# Changing a nanobody against an Oncorhynchus death domain-containing protein

Target, a death domain-containing protein from Oncorhynchus: MDSSMYLYDVPPVLMEKFCKIIDSGDDSLGWRGLAARIVPSWTEVRRAERLEAIGKSPTRELIWSWAQQNKTVGDLVKVLEDMAHGRLLVMS

Starting nanobody, numbered sequentially rather than by an antibody scheme: QVQLVESGGGLVQAGGSLRLSCAASGSILLPLVMGWYRQAPGKQRELVAAINVLGIIEYADSVKGRFTLSRDNAKNTVYLQMNSLKPEDTAVYYCNVEDVENYWGQGTQVTVSS

Backbone model:
């Protein structure tokens, strides 16, 4: 695992597979659990909801926005571990 | 280049235990799924146990309660603890990692004698 790789550098095919896993997850282990930890605003959650309603990936939207803050694979893994353990990280 | 190094197979008496290990090395970016499949002679390869990026583990019904999958993310390594082994568990066990592509190990033979 290359934990220092920026999310915007992750190969698209791998990101698509990742997004499918998260988009298929239940509330706290799906895109809503991810959103609770990485997005600061209601507006971004609403946008992700609208994307889901038209058959697009809410996870892709959330990850793309978060990646613009220079987040890495390591940052993502840490969030996923917190989701698996039921912890809530407040993003600043 | 990705390499999967399997170890821990062998011959064991029924009721015995084995622990399989699979260490992934090379260009693994984000292991979405890691786990074990097995193939007995004349049968199709079947899932034994797998863990995904969220830590959700799936077991084949035939091994539930007897086999335990675990993972060390720091080492890109997955382990299969196999207890209460039965002759029906005899197979070649293959490590699988899903990243950019699906990668497979060479397989390790597990033989359970009655």
């Amino acid at each position: 695992m290359d934990s220092s790789m920026y999310l915007y550098d992750v190969p698209p095919v791998l990101m698509e597979k990742f997004c499918k896993i998260i988009d298929s997850g239940d509330d706290s282990l799906g895109w809503r659990g991810l959103a609770a930890r990485i997005v600061p605003s209601w507006t971004e959650v609403r946008r992700a909801e609208r994307l889901e309603a038209i058959g697009k990936s809410p996870t892709r939207e959330l990850i793309w926005s978060w990646a613009q803050q220079n987040k890495t694979v390591g940052d993502l893994v840490k969030v996923l571990e917190d989701m698996a353990h039921g912890r809530l990280l407040v993003m600043s | 280049q990705v390499q999967l190094v399997e170890s821990g197979g062998g011959l064991v008496q029924a009721g015995g235990s084995l622990r399989l290990s699979c260490a992934a090395s090379g260009s693994i970016l984000l292991p979405l799924v890691m786990g074990w499949y097995r193939q007995a002679p004349g049968k199709q390869r079947e899932l034994v146990a797998a863990i995904n990026v969220l830590g959700i583990i799936e077991y084949a019904d035939s091994v539930k309660g007897r086999f335990t999958l675990s993972r060390d993310n720091a080492k890109n390594t997955v382990y299969l603890q196999m207890n209460s082994l039965k002759p029906e568990d005899t197979a070649v066990y293959y490590c699988n990692v899903e990243d950019v592509e699906n990668y497979w190990g060479q397989g390790t033979q597990v033989t359970v004698s009655s």

All structures and outcomes here are computational predictions, and none was measured in a laboratory.

## V100W

I'd call V100W, in the binder's CDR3, a predicted loser for binding the target. V100 had rested against target L14 and hydrogen-bonded through its backbone to target K17. With tryptophan, the complex could not be modelled reliably, perhaps because the large ring lacked room. The starting design remained the current lead.

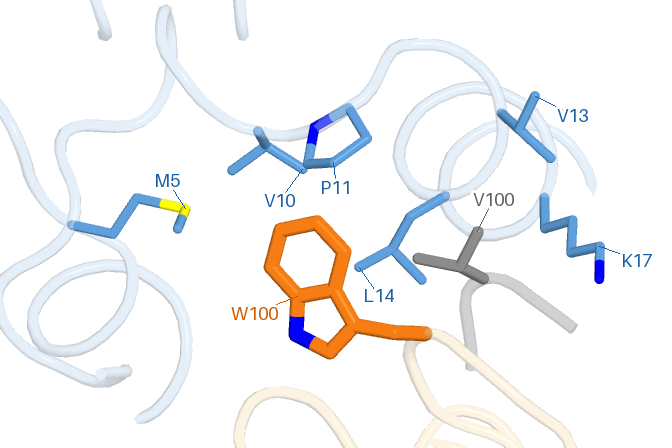
V100W near target V13, L14 and K17, with the old side chain gray, the new one orange and target residues blue. These views use one predicted model apiece and draw its polar contacts as dashes; only those that persist from model to model count as bonds in the text.

## V53I, L54V and D99Q

After V53I and L54V in CDR2 and D99Q in CDR3, the modelled interface was plausibly more stable. Position 53 kept target F18 and traded I21 for L80. Position 54, formerly against target I21, I22 and L29, now only skimmed the surface, and position 99 lost its backbone hydrogen bond to target K17. Binder L30 and V100 gained target L76 and V13, respectively.

The hydrophobic side chains may have settled into a better fit, though no single change could be credited. This variant became the current lead.

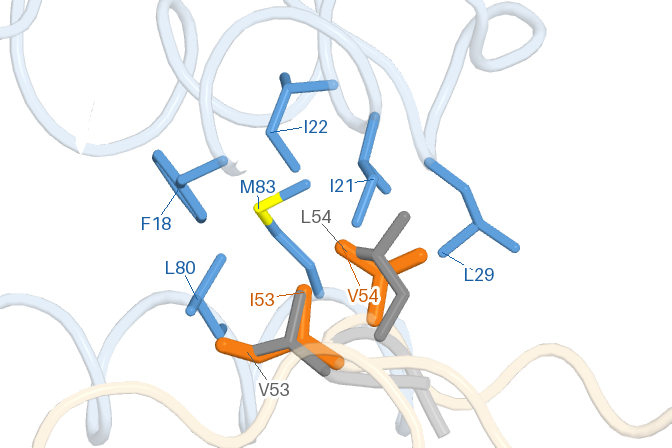
V53I and L54V beside target F18, I21, I22, L29 and L80.

## Q99K and V100M

With Q99K and V100M in CDR3, predicted affinity fell sharply. Q99 had grazed target L14 and K17, while V100 had touched target V13 and L14 and bonded to K17. The variant yielded no dependable binding arrangement. Lysine may have been repelled by target K17, or methionine may have fitted poorly. Both changes were dropped.

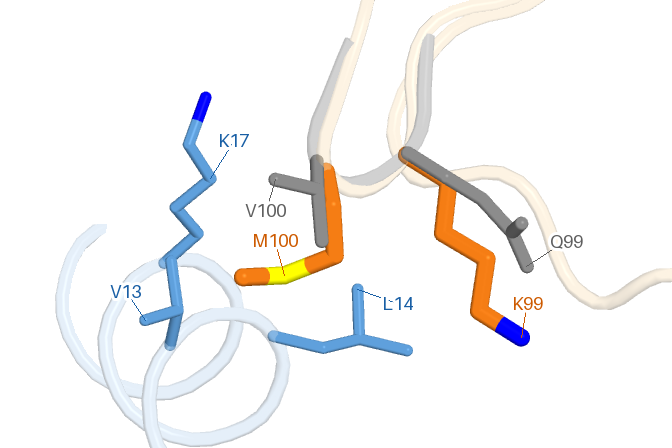
Q99K and V100M laid onto the earlier design's pose, near target V13, L14 and K17.

## V54L

With V54L restoring the original CDR2 residue, the binder's predicted hold loosened. Leucine regained target I21, I22 and L29, but binder I56 lost target L29 and binder V100 lost target V13. The longer side chain may have improved its own contacts at the expense of others. The current lead kept valine.

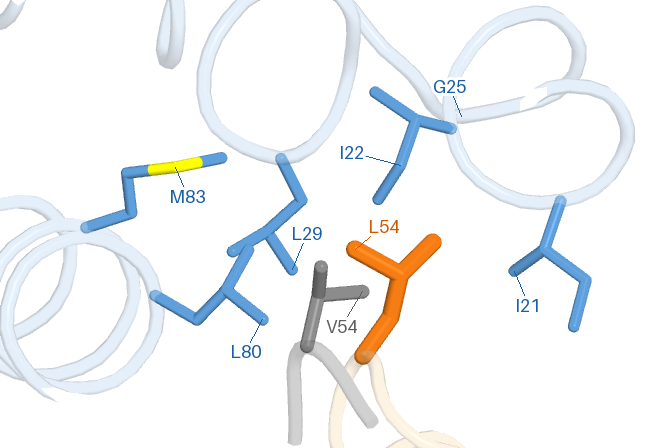
V54L among target I21, I22, L29 and L80.

## I28H, L29N and G55W

I'd call I28H and L29N in CDR1, combined with G55W in CDR2, a heavy loser for predicted binding. H28 formed hydrogen bonds with target D2, and W55 reached target L80, E81 and A84. However, N29 kept only target L14, giving up M5 and P11. Binder E98 also lost its salt bridge to target K17, and V100 lost target V13.

A polar residue on a hydrophobic patch and a broken charge pair were both plausible costs, but the changes were not separated. None was kept.

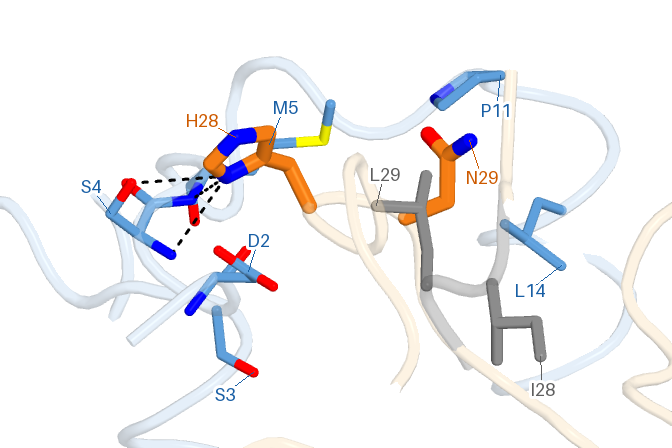
I28H and L29N near target D2, M5, P11 and L14.

## G26S and L32F

After G26S and L32F in CDR1, the predicted interface was less stable. Serine, like glycine, only brushed target M1, and phenylalanine met the same target residues as leucine: L14, K17, F18 and I21. Elsewhere, binder L30 lost target F18, the backbone bond to target K17 moved from binder V100 to Q99, and framework N73 gained target V77. The ring may have displaced its neighbors, although serine could have contributed. The current lead stood.

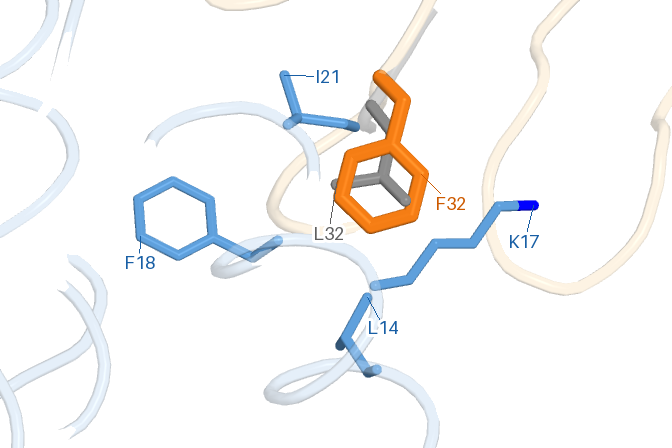
L32F against target L14, K17, F18 and I21.

## L30G and Q99L

When L30G in CDR1 accompanied Q99L in CDR3, computed affinity dropped steeply. L30 had lain against target L14, F18 and L76, whereas Q99 had made only glancing contact. No trustworthy model of the complex emerged. Glycine removed a hydrophobic side chain and probably made the loop more flexible, but Q99L could also have been responsible. Neither was retained.

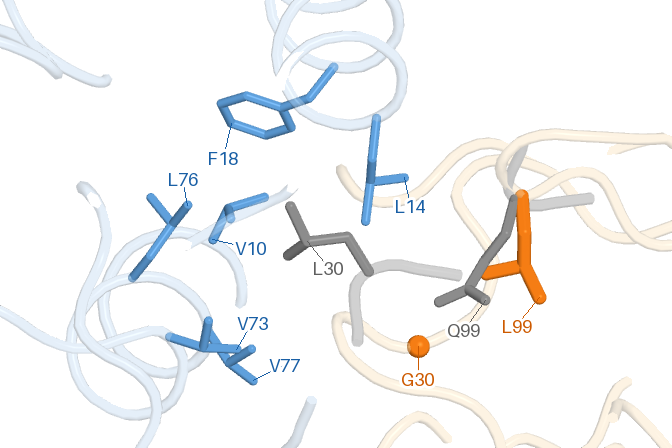
L30G and Q99L, with target L14, F18, V73 and L76.

## G26L and L32F

With G26L and L32F in CDR1, the modelled hold loosened greatly. G26 had lain at the edge of target M1 and L32 against target L14, K17, F18 and I21, but the variant could not be placed with confidence. The similar variant with serine at 26 had suffered less, suggesting that leucine there added a penalty, perhaps by distorting the loop. The current lead was unchanged.

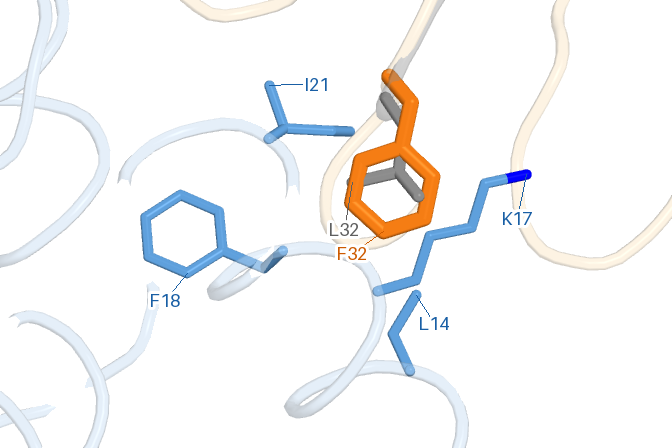
L32F beside target L14, K17, F18 and I21.

## L29I

I'd call L29I, in CDR1, a winner for predicted binding. Isoleucine kept target M5, P11 and L14, added V10, and formed a backbone-to-backbone hydrogen bond with target D2. Neighboring binder I28 also bonded to D2 and settled against target M1, although binder L30 lost target L76.

Isoleucine branches close to the backbone and favors extended conformations, which may have aligned CDR1 with the target's N-terminus. This variant became the current lead.

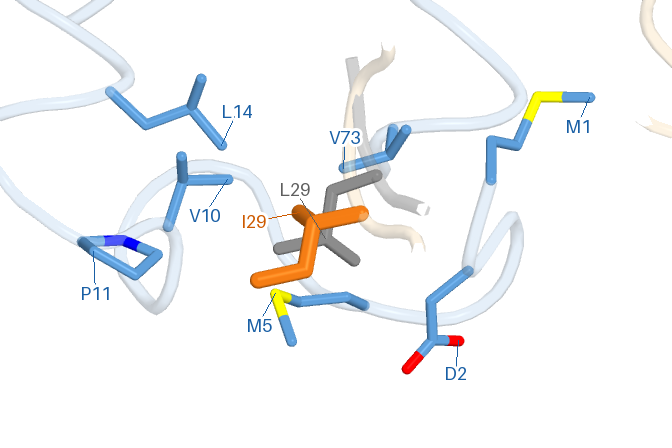
L29I alongside target M1, D2, M5, V10, P11 and L14.

## G55L

After G55L in CDR2, the modelled interface was about as stable as before. Leucine rested on target A84, which glycine had hardly reached. Binder V54 gained target L80, while binder I53 lost target I21. These shifts may have cancelled out, and glycine stayed.

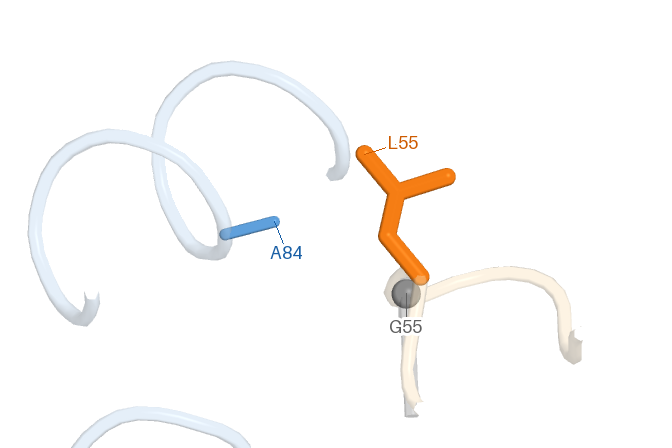
G55L next to target A84.

## L30W

With L30W in CDR1, predicted affinity decreased greatly. Tryptophan kept target F18 and reached V73, L76 and V77, but lost L14. Binder V100 lost target V13 and L14, and binder I29 lost target V10. The bulky ring may have levered the neighboring loops away, so the current lead retained leucine.

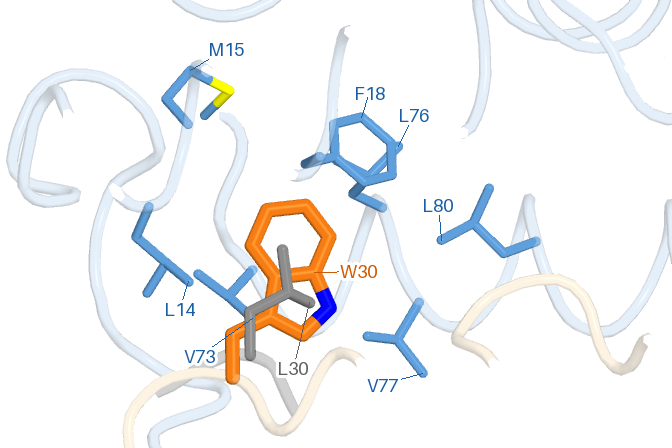
L30W among target L14, F18, V73, L76 and V77.

## I56E and Q99D

With I56E in CDR2 and Q99D in CDR3, the binder's predicted hold tightened. E56 still touched target L29, and D99 kept the backbone bond to target K17 that Q99 made in the current lead. Binder V54 gained target L29 and V100 gained target P11, while contacts with target V10, I21 and V77 lapsed.

These exchanges did not clearly explain the gain. Added negative charge near target K17 may have helped, but neither change was tested alone. Both entered the current lead.

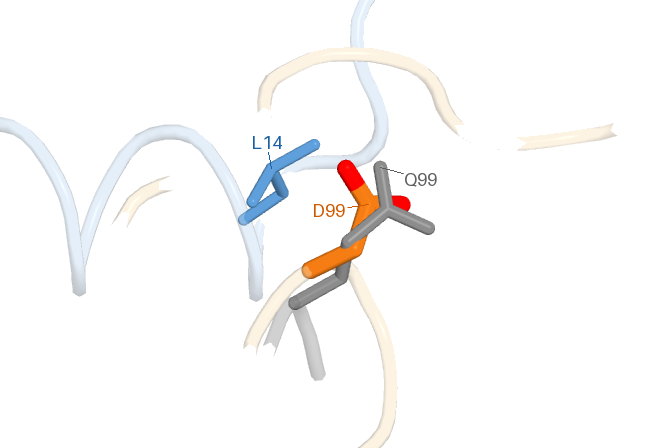
Q99D near target L14.

## D99L

I'd call D99L, in CDR3, a big loser for predicted binding. Leucine lost the backbone bond to target K17 and only grazed K17 and L14. Binder I29 lost its bond to target D2, and V100 lost target P11. Since leucine has the same backbone groups, aspartate's side chain probably helped by positioning the loop or attracting K17. Aspartate stayed.

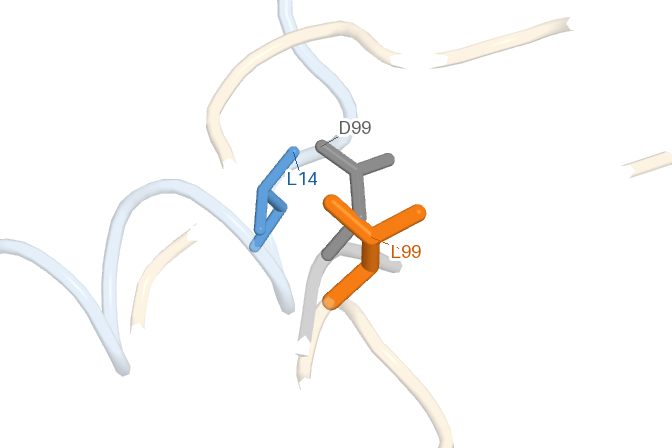
D99L near target L14.

## D99N

After D99N in CDR3, the computed interface was far less stable. Asparagine leaned on target L14 but lost the bond to target K17, and binder I28 and I29 lost their backbone bonds to the target's N-terminus. Asparagine resembles aspartate in shape, so charge probably mattered here, although earlier leads had accommodated neutral glutamine. The change was discarded.

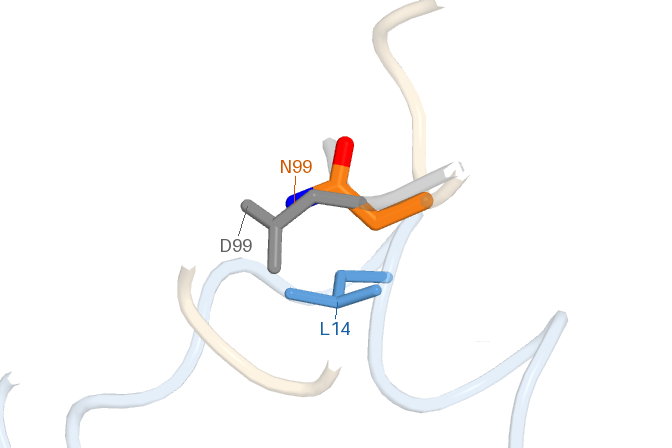
D99N beside target L14.

## L32M, N52F and E56W

With L32M in CDR1 and N52F and E56W in CDR2, expected affinity fell sharply. M32 kept leucine's partners, F52 lost asparagine's faint contact with target I21, and W56 moved from target L29 to R87. Binder L30 lost target F18, and V54 lost target L29. The added aromatic bulk may have shifted CDR2, though the cause was not isolated. None was carried forward.

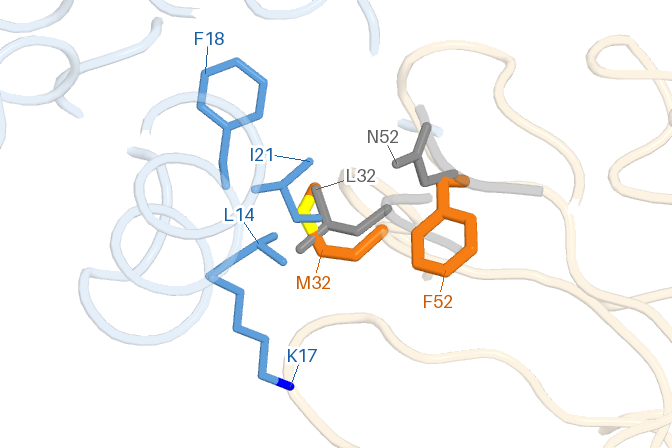
L32M and N52F near target L14, K17, F18 and I21.

## L30F

With L30F in CDR1, the predicted hold loosened. Phenylalanine kept target L14 and F18 and added V73, L76, V77 and L80, so the contacts alone did not explain the decline. As with tryptophan, a rigid ring may have fitted less comfortably than leucine, which was retained.

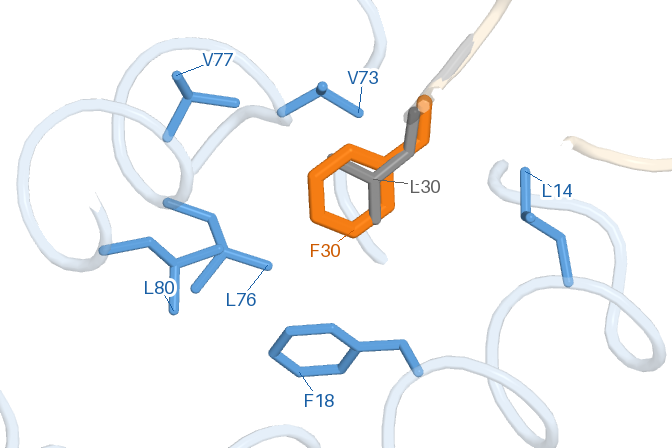
L30F among target L14, F18, V73, L76, V77 and L80.

## The final design

The best design carried L29I, V53I, L54V and I56E, with position 99 back at aspartate. Its interface was modelled confidently, and it was predicted to bind far better than the starting nanobody.

Final sequence: QVQLVESGGGLVQAGGSLRLSCAASGSIILPLVMGWYRQAPGKQRELVAAINIVGEIEYADSVKGRFTLSRDNAKNTVYLQMNSLKPEDTAVYYCNVEDVENYWGQGTQVTVSS

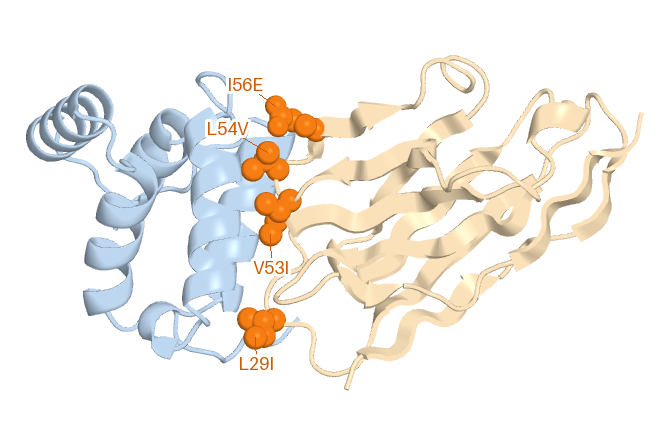
The whole final complex, with the target pale blue, the binder pale orange and side chains that differ from the start as orange spheres.

## What this target wants

The predictions favored medium-sized aliphatic side chains over the hydrophobic surface around target L14 and F18. Binder I29, L30, L32 and V100 surrounded L14, while L30, L32 and I53 covered F18. In CDR2, valine suited position 54 better than leucine, and both V54 and E56 touched target L29.

Polar contacts flanked this core. The backbones of binder I28 and I29 paired with the target's N-terminus, and framework N73 hydrogen-bonded to target E81. Target K17 formed a salt bridge with binder E98 and hydrogen bonds with the backbones of D99 and V100.

The predictions favored keeping aspartate at 99 and avoiding aromatic rings at 30 and tryptophan at 100. Less certainly, because those changes came in combinations, they argued against bulk at 26, replacing L32 and a polar residue at 29. A side chain that reached more of the target often fared worse, particularly when its neighbors lost their own contacts.